# Shaping a minibinder for a bacterial C_GCAxxG_C_C family protein

The target is a bacterial C_GCAxxG_C_C family protein: MDYPHAEKACELFAGGMNCAQSVFAAFSDITGLDGEFALKISSSFGGGMGRMREVCGTCSAMFMVAGILYGLGENFTHEDKTAHYKRIQELASRFREKHDTIICRELLKGLSVTSTPEPEKRTAQYYKVRPCIKFVRTAAEILEEYIAENPQMHAVNAKS

The starting minibinder has 91 residues: SRQRRIVRELRRLLRMIIEAAQNGDFERAKKLRVRFLMALERLSPRHRFVETFAKAFFAIADMLRRYFNFGDEEAVREAIRDLRRYIRETQ

Every structure and every effect on binding here is computed rather than measured.

## Helix 2, helix 3 and the loop between them

Round 1. Do the changes V34N, P45V and F57M make the binder less effective at binding the target?

Result: Yes, it is predicted to be less effective, so the starting design remains the reference, the best design so far. There, V34 on binder helix 2 rests against target C10 and E11, loop residue P45 against target Y127, and F57 on helix 3 against target A14 and Y126. The variant cannot be placed reliably on the target, so its contacts cannot tell us which change is responsible.

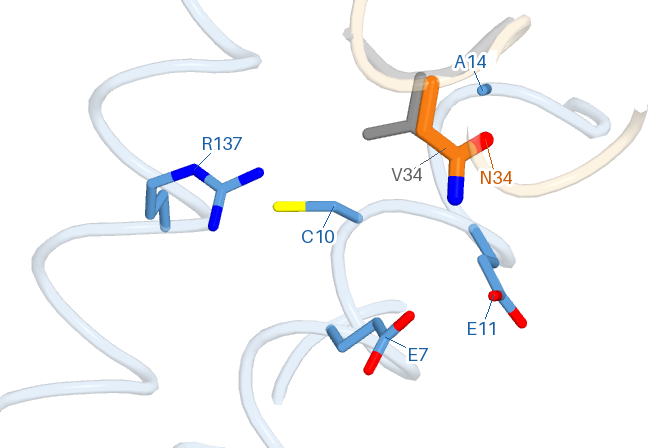
V34N laid onto the starting pose near target C10 and E11, with the old side chain gray, the new one orange and target residues blue. Here and below, any dashes link polar atoms that lie close in one sampled model; a bond that most other predictions lack is treated as absent in the text.

Round 2. Is P45E with E51F positive, negative or null for affinity?

Result: Most likely negative, by prediction. In the reference, binder P45 both touches target Y127 and makes a backbone hydrogen bond to it, while E51 on helix 3 meets target T123. Again the variant's position is uncertain. Both rounds remove the proline, whose rigidity may help shape the loop.

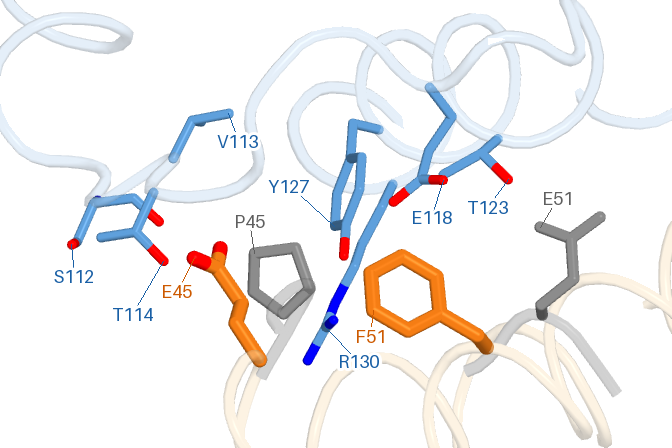
P45E and E51F, with target T123, Y127 and R130.

Round 3. Do R33H and F58Y reduce the binder's affinity?

Result: No, predicted affinity rises greatly, and this variant becomes the reference. On helix 2, R33 hydrogen-bonds to the backbone of target A14, whereas H33 lies against that residue. On helix 3, F58 touches target R122 and Y126, and Y58 keeps only R122. Elsewhere, binder K31 gains a salt bridge to target E11, and binder L37 trades target Y126 for F13. Helix 2 may be settling in better, but neither change can be credited alone.

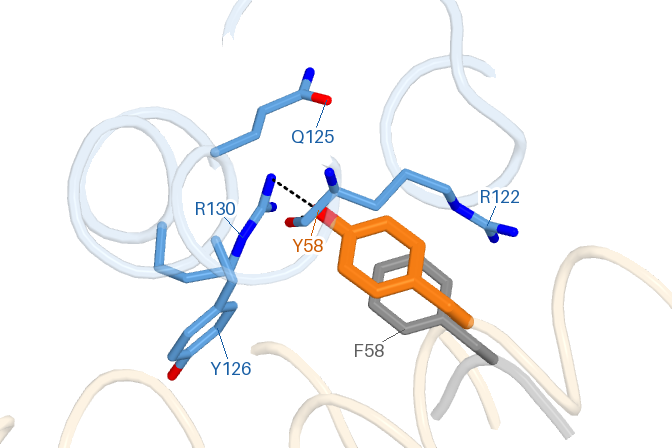
F58Y, with target R122 and Y126.

## Helix 2 and its neighbours near target K134

Round 4. Imagine a binder that differs from the reference only by E41S and R42D. How would its affinity compare?

Result: Its predicted affinity is higher, and both changes carry forward. Near the end of helix 2, E41 touches target P131, I133 and K134 and forms a salt bridge with that lysine, while R42 has no stable partner. Afterwards, the small S41 sits against target R130 and D42 takes over the bridge. Binder M38 also reaches target K134, and binder K30 reaches target E11. Replacing arginine with an acid plausibly suits this positively charged patch.

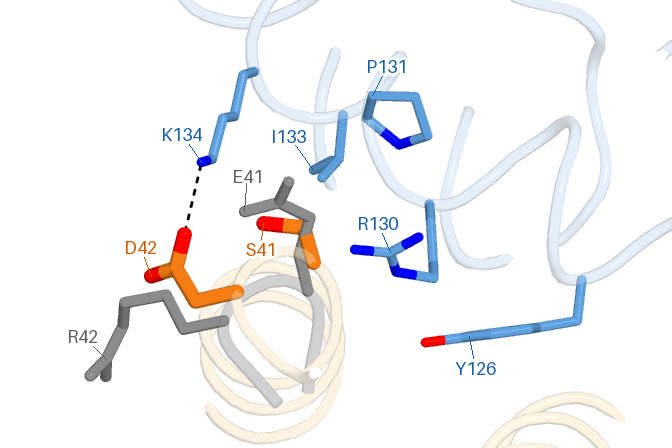
E41S and R42D, with target R130, P131, I133 and K134.

Round 5. True or false: a variant with H33Y and M38D would outperform the reference.

Result: False, it is predicted to underperform badly. In helix 2, M38 lies across target I133, K134 and R137. D38 forms salt bridges with the latter two but leaves I133, suggesting that charge pairing cannot replace nonpolar coverage here. Binder Y33 keeps target A14 and adds a hydrogen bond to its backbone, but binder F57 loses A14, so either change could be costly.

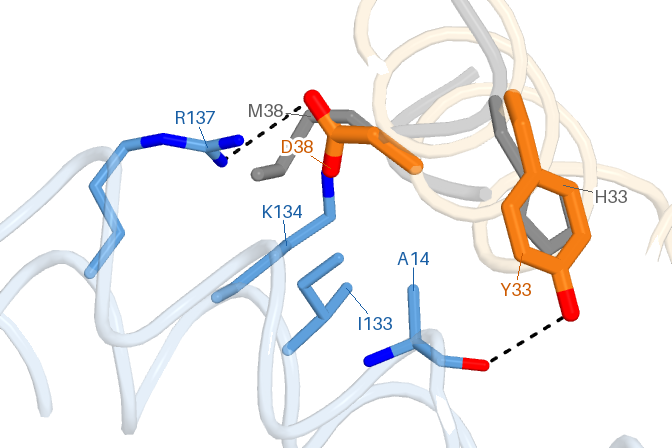
M38D and H33Y, with target A14, I133, K134 and R137.

Round 6. Do L37D, L43E and Y58F leave the binder less effective?

Result: Yes, far less effective in the prediction. On helix 2, L37 nestles among target F13, A14 and I133. D37 retains only I133 and pairs with target R130, probably a poor exchange on so hydrophobic a surface. In the loop, E43 loses the backbone hydrogen bond that L43 makes to target R130. Binder position 58 only grazes the target before and after.

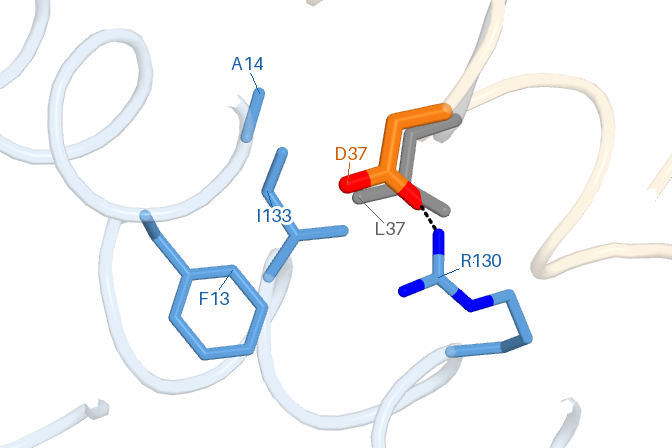
L37D, with target F13, A14, R130 and I133.

Round 7. How would you rate E51L with Y58F for affinity: positive, negative or null?

Result: Most likely null, as modelled, so the reference stands. On helix 3, E51 brushes target T123 and Y127, and L51 finds no lasting contact. Y58 by now only skims target R122 and Y126, while F58 rests on R122. The hydroxyl appears dispensable here, which points to L37D, L43E or both as the source of the previous round's loss.

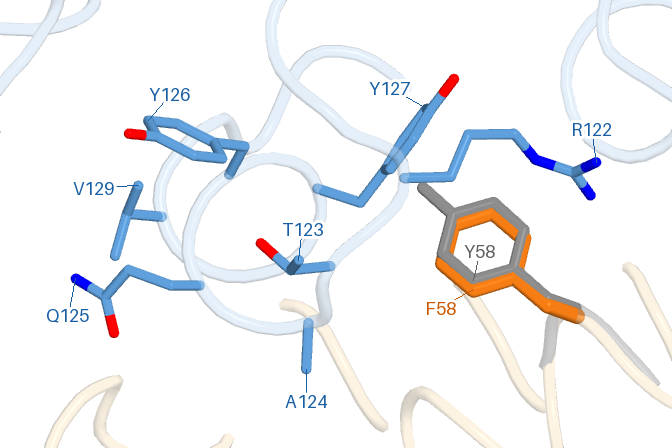
Y58F, with target R122, T123, Y126 and Y127.

Round 8. Does combining H33Y, M38Y and L40Q in helix 2 lower affinity?

Result: Yes, computed affinity falls sharply. The changed residues' own contacts do not explain it. Y38 meets the same target residues as methionine, Q40 keeps leucine's contacts with target Y126 and R130 while adding a hydrogen bond to Y126, and Y33 again bonds to the backbone of target A14. However, binder K30 loses target E11, and binder F57 loses A14. That F57 loss accompanies both H33Y variants, so tyrosine may crowd the site.

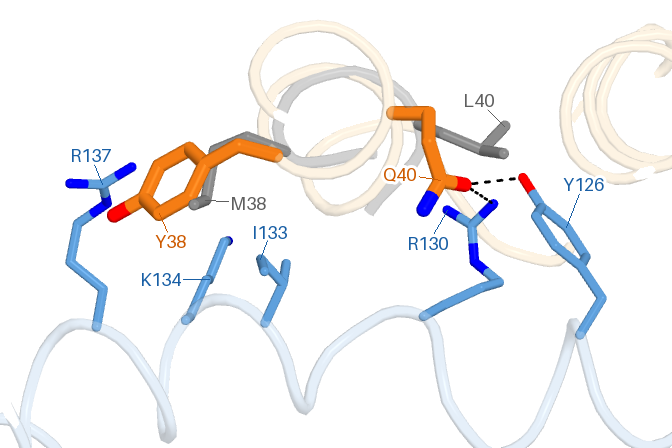
M38Y and L40Q, with target Y126, R130, I133, K134 and R137.

Round 9. Suppose only M38S and L43Y separate a variant from the reference. How would their affinities compare?

Result: The variant's is expected to be lower. Binder S38 hydrogen-bonds to target R137 but gives up methionine's broad packing, and binder D42 loses its bridge to target K134. In the loop, Y43 brushes target Y126 and lacks the backbone bond to R130. New contacts from binder L37 and F57 to target V129 apparently do not compensate.

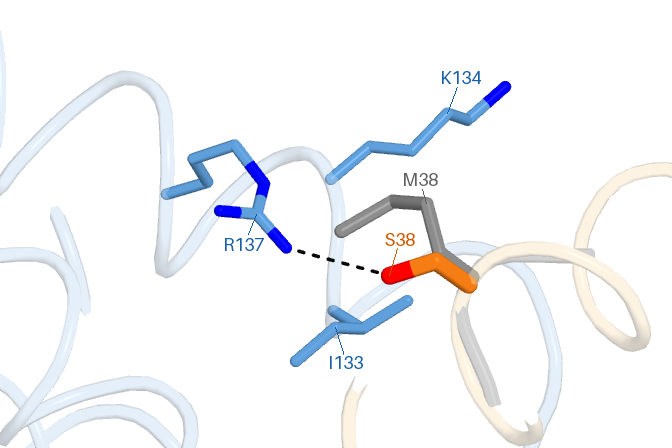
M38S, with target I133, K134 and R137.

## The loop and its flanks

Round 10. True or false: D42Y with P45E would beat the reference at binding.

Result: False, it is predicted to fall behind. Binder Y42 still touches target K134, but a neutral ring cannot reproduce aspartate's salt bridge. In the loop, P45 now lightly touches target L111 and R130, and E45 is just as loosely engaged with target A124 and K128. The lost charge pair, a more flexible loop, or both could account for the decline.

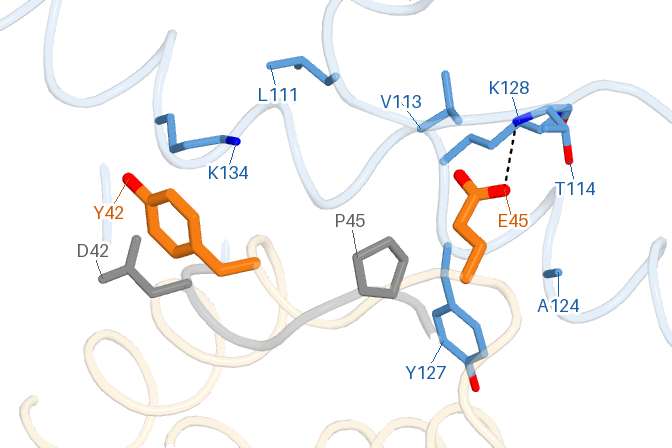
P45E and D42Y, with target L111, A124, K128 and K134.

Round 11. Are E51N and A54S together positive, negative or null for affinity?

Result: Probably null, according to the prediction, and neither is kept. N51 drops glutamate's faint contacts with target T123 and Y127. A54 rests on target Y126, whereas S54 only grazes Y127, and binder L37 picks up target R130. This stretch of helix 3 seems to tolerate small polar replacements.

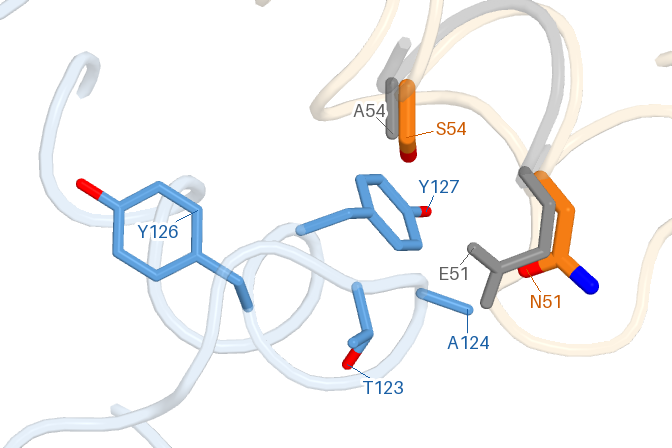
E51N and A54S, with target T123, Y126 and Y127.

Round 12. Do S41Y and P45Y weaken the binder's hold on the target?

Result: Yes, predicted binding is much weaker. Binder S41 touches target R130, and Y41 extends this to P131 and K134, while Y45 in the loop merely skims target L111. These contacts offer no clear explanation. Bulk at the end of helix 2 may be awkward, or the loop may again need its proline.

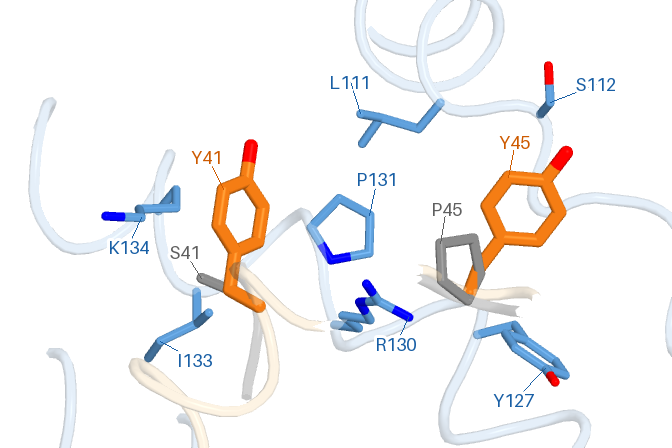
S41Y and P45Y, with target L111, R130, P131 and K134.

Round 13. Do D42A, L43I and A54T reduce affinity?

Result: Yes, modelled affinity decreases. All three binder positions disengage: 42 loses its salt bridge to target K134, 43 its backbone bond to target R130, and 54 its packing against target Y126. The binder also shifts on the target. Alanine cannot pair with lysine, and the branching of isoleucine and threonine close to the backbone may disturb the local shape.

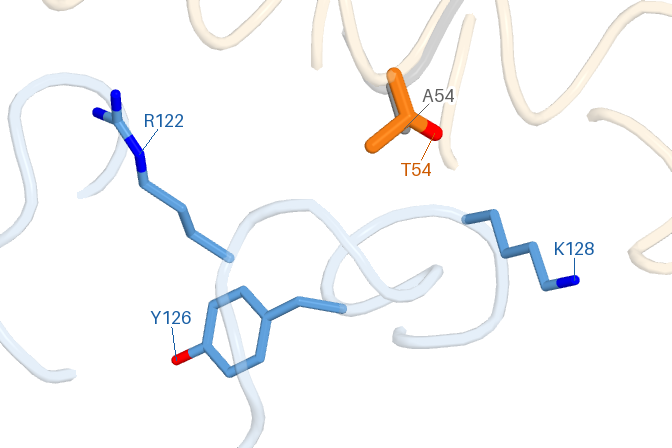
A54T, with target R122, Y126 and K128.

## Around target Y126, A14 and E11

Round 14. Picture the reference with just L40F, E51Q and F57H. How would its affinity compare?

Result: Predicted affinity is higher, and this variant becomes the reference. On helix 2, L40 touches target Y126 and makes a backbone hydrogen bond to target R130, yet F40 has no persistent contact. On helix 3, Q51 still brushes target T123, and H57 sits on target A14 as phenylalanine does. The contacts do not explain the gain. An effect on how the binder's own helices pack is possible, but no single change can take the credit.

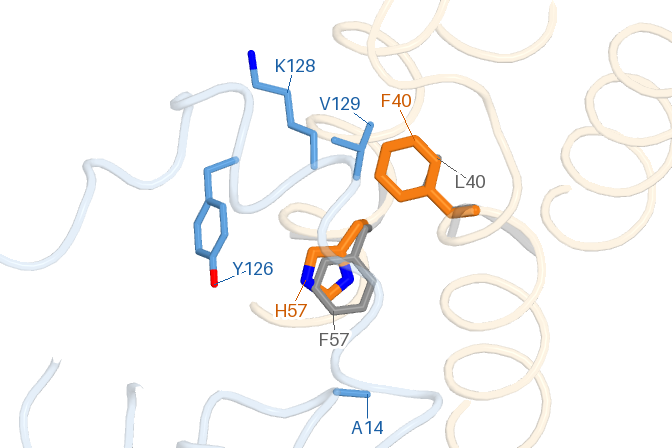
L40F and F57H, with target A14 and Y126.

Round 15. True or false: the variant with K31L and D42E would outperform the reference.

Result: False, it is predicted to underperform. On helix 2, K31 forms salt bridges with target E7 and E11, whereas the uncharged L31 hardly reaches E7. Binder E42 preserves the bridge to target K134. Losing the lysine is therefore the likelier cause, although the longer acid may contribute.

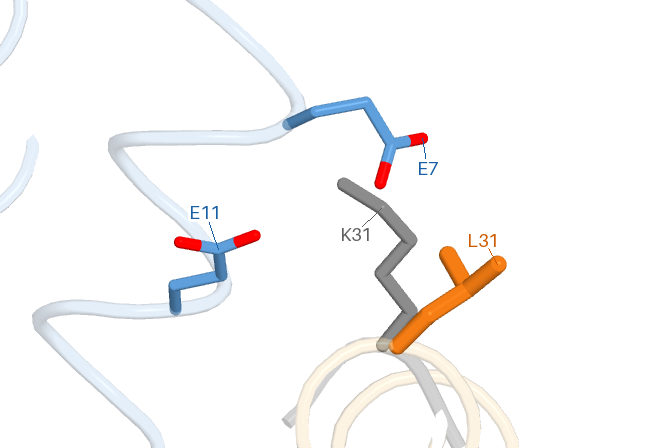
K31L, with target E7 and E11.

## The whole interface

The best design is the round 14 variant, predicted to bind far better than the start. It carries R33H, L40F, E41S, R42D, E51Q, F57H and F58Y.

Its sequence is: SRQRRIVRELRRLLRMIIEAAQNGDFERAKKLHVRFLMAFSDLSPRHRFVQTFAKAHYAIADMLRRYFNFGDEEAVREAIRDLRRYIRETQ

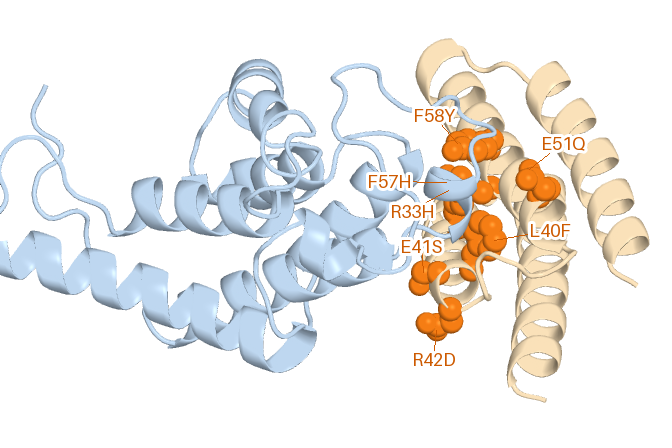
The final complex, with the target pale blue, the binder pale orange and side chains that differ from the start as orange spheres.

In this confidently modelled interface, the predictions favor a binder helix 2 with a nonpolar middle and complementary charges on either side. V34 covers target C10 and E11, L37 covers target A14 and I133, and M38 spans target I133, K134 and R137. Flanking them, positive K31 pairs with target E7 and E11, and negative D42 with target K134, which the small S41 also touches.

Around that core, they favor compact rings, binder H33 and H57, against target A14, and proline at binder position 45 beside target L111. On helix 3, aromatic Y58 lies against target R122 and hydrogen-bonds to its backbone, while binder D62 forms a salt bridge with the same arginine. Binder position 51 accepts several kinds of side chain.

Because the changes come in groups, the cautions are inferences. The predictions disfavor short polar residues at binder positions 34, 37 and 38, tyrosine at 33, 38 or 41, loss of charge at 31 or 42, and replacement of L43 or P45. In particular, they favor keeping helix 2's nonpolar packing over trading it for an extra hydrogen bond or salt bridge.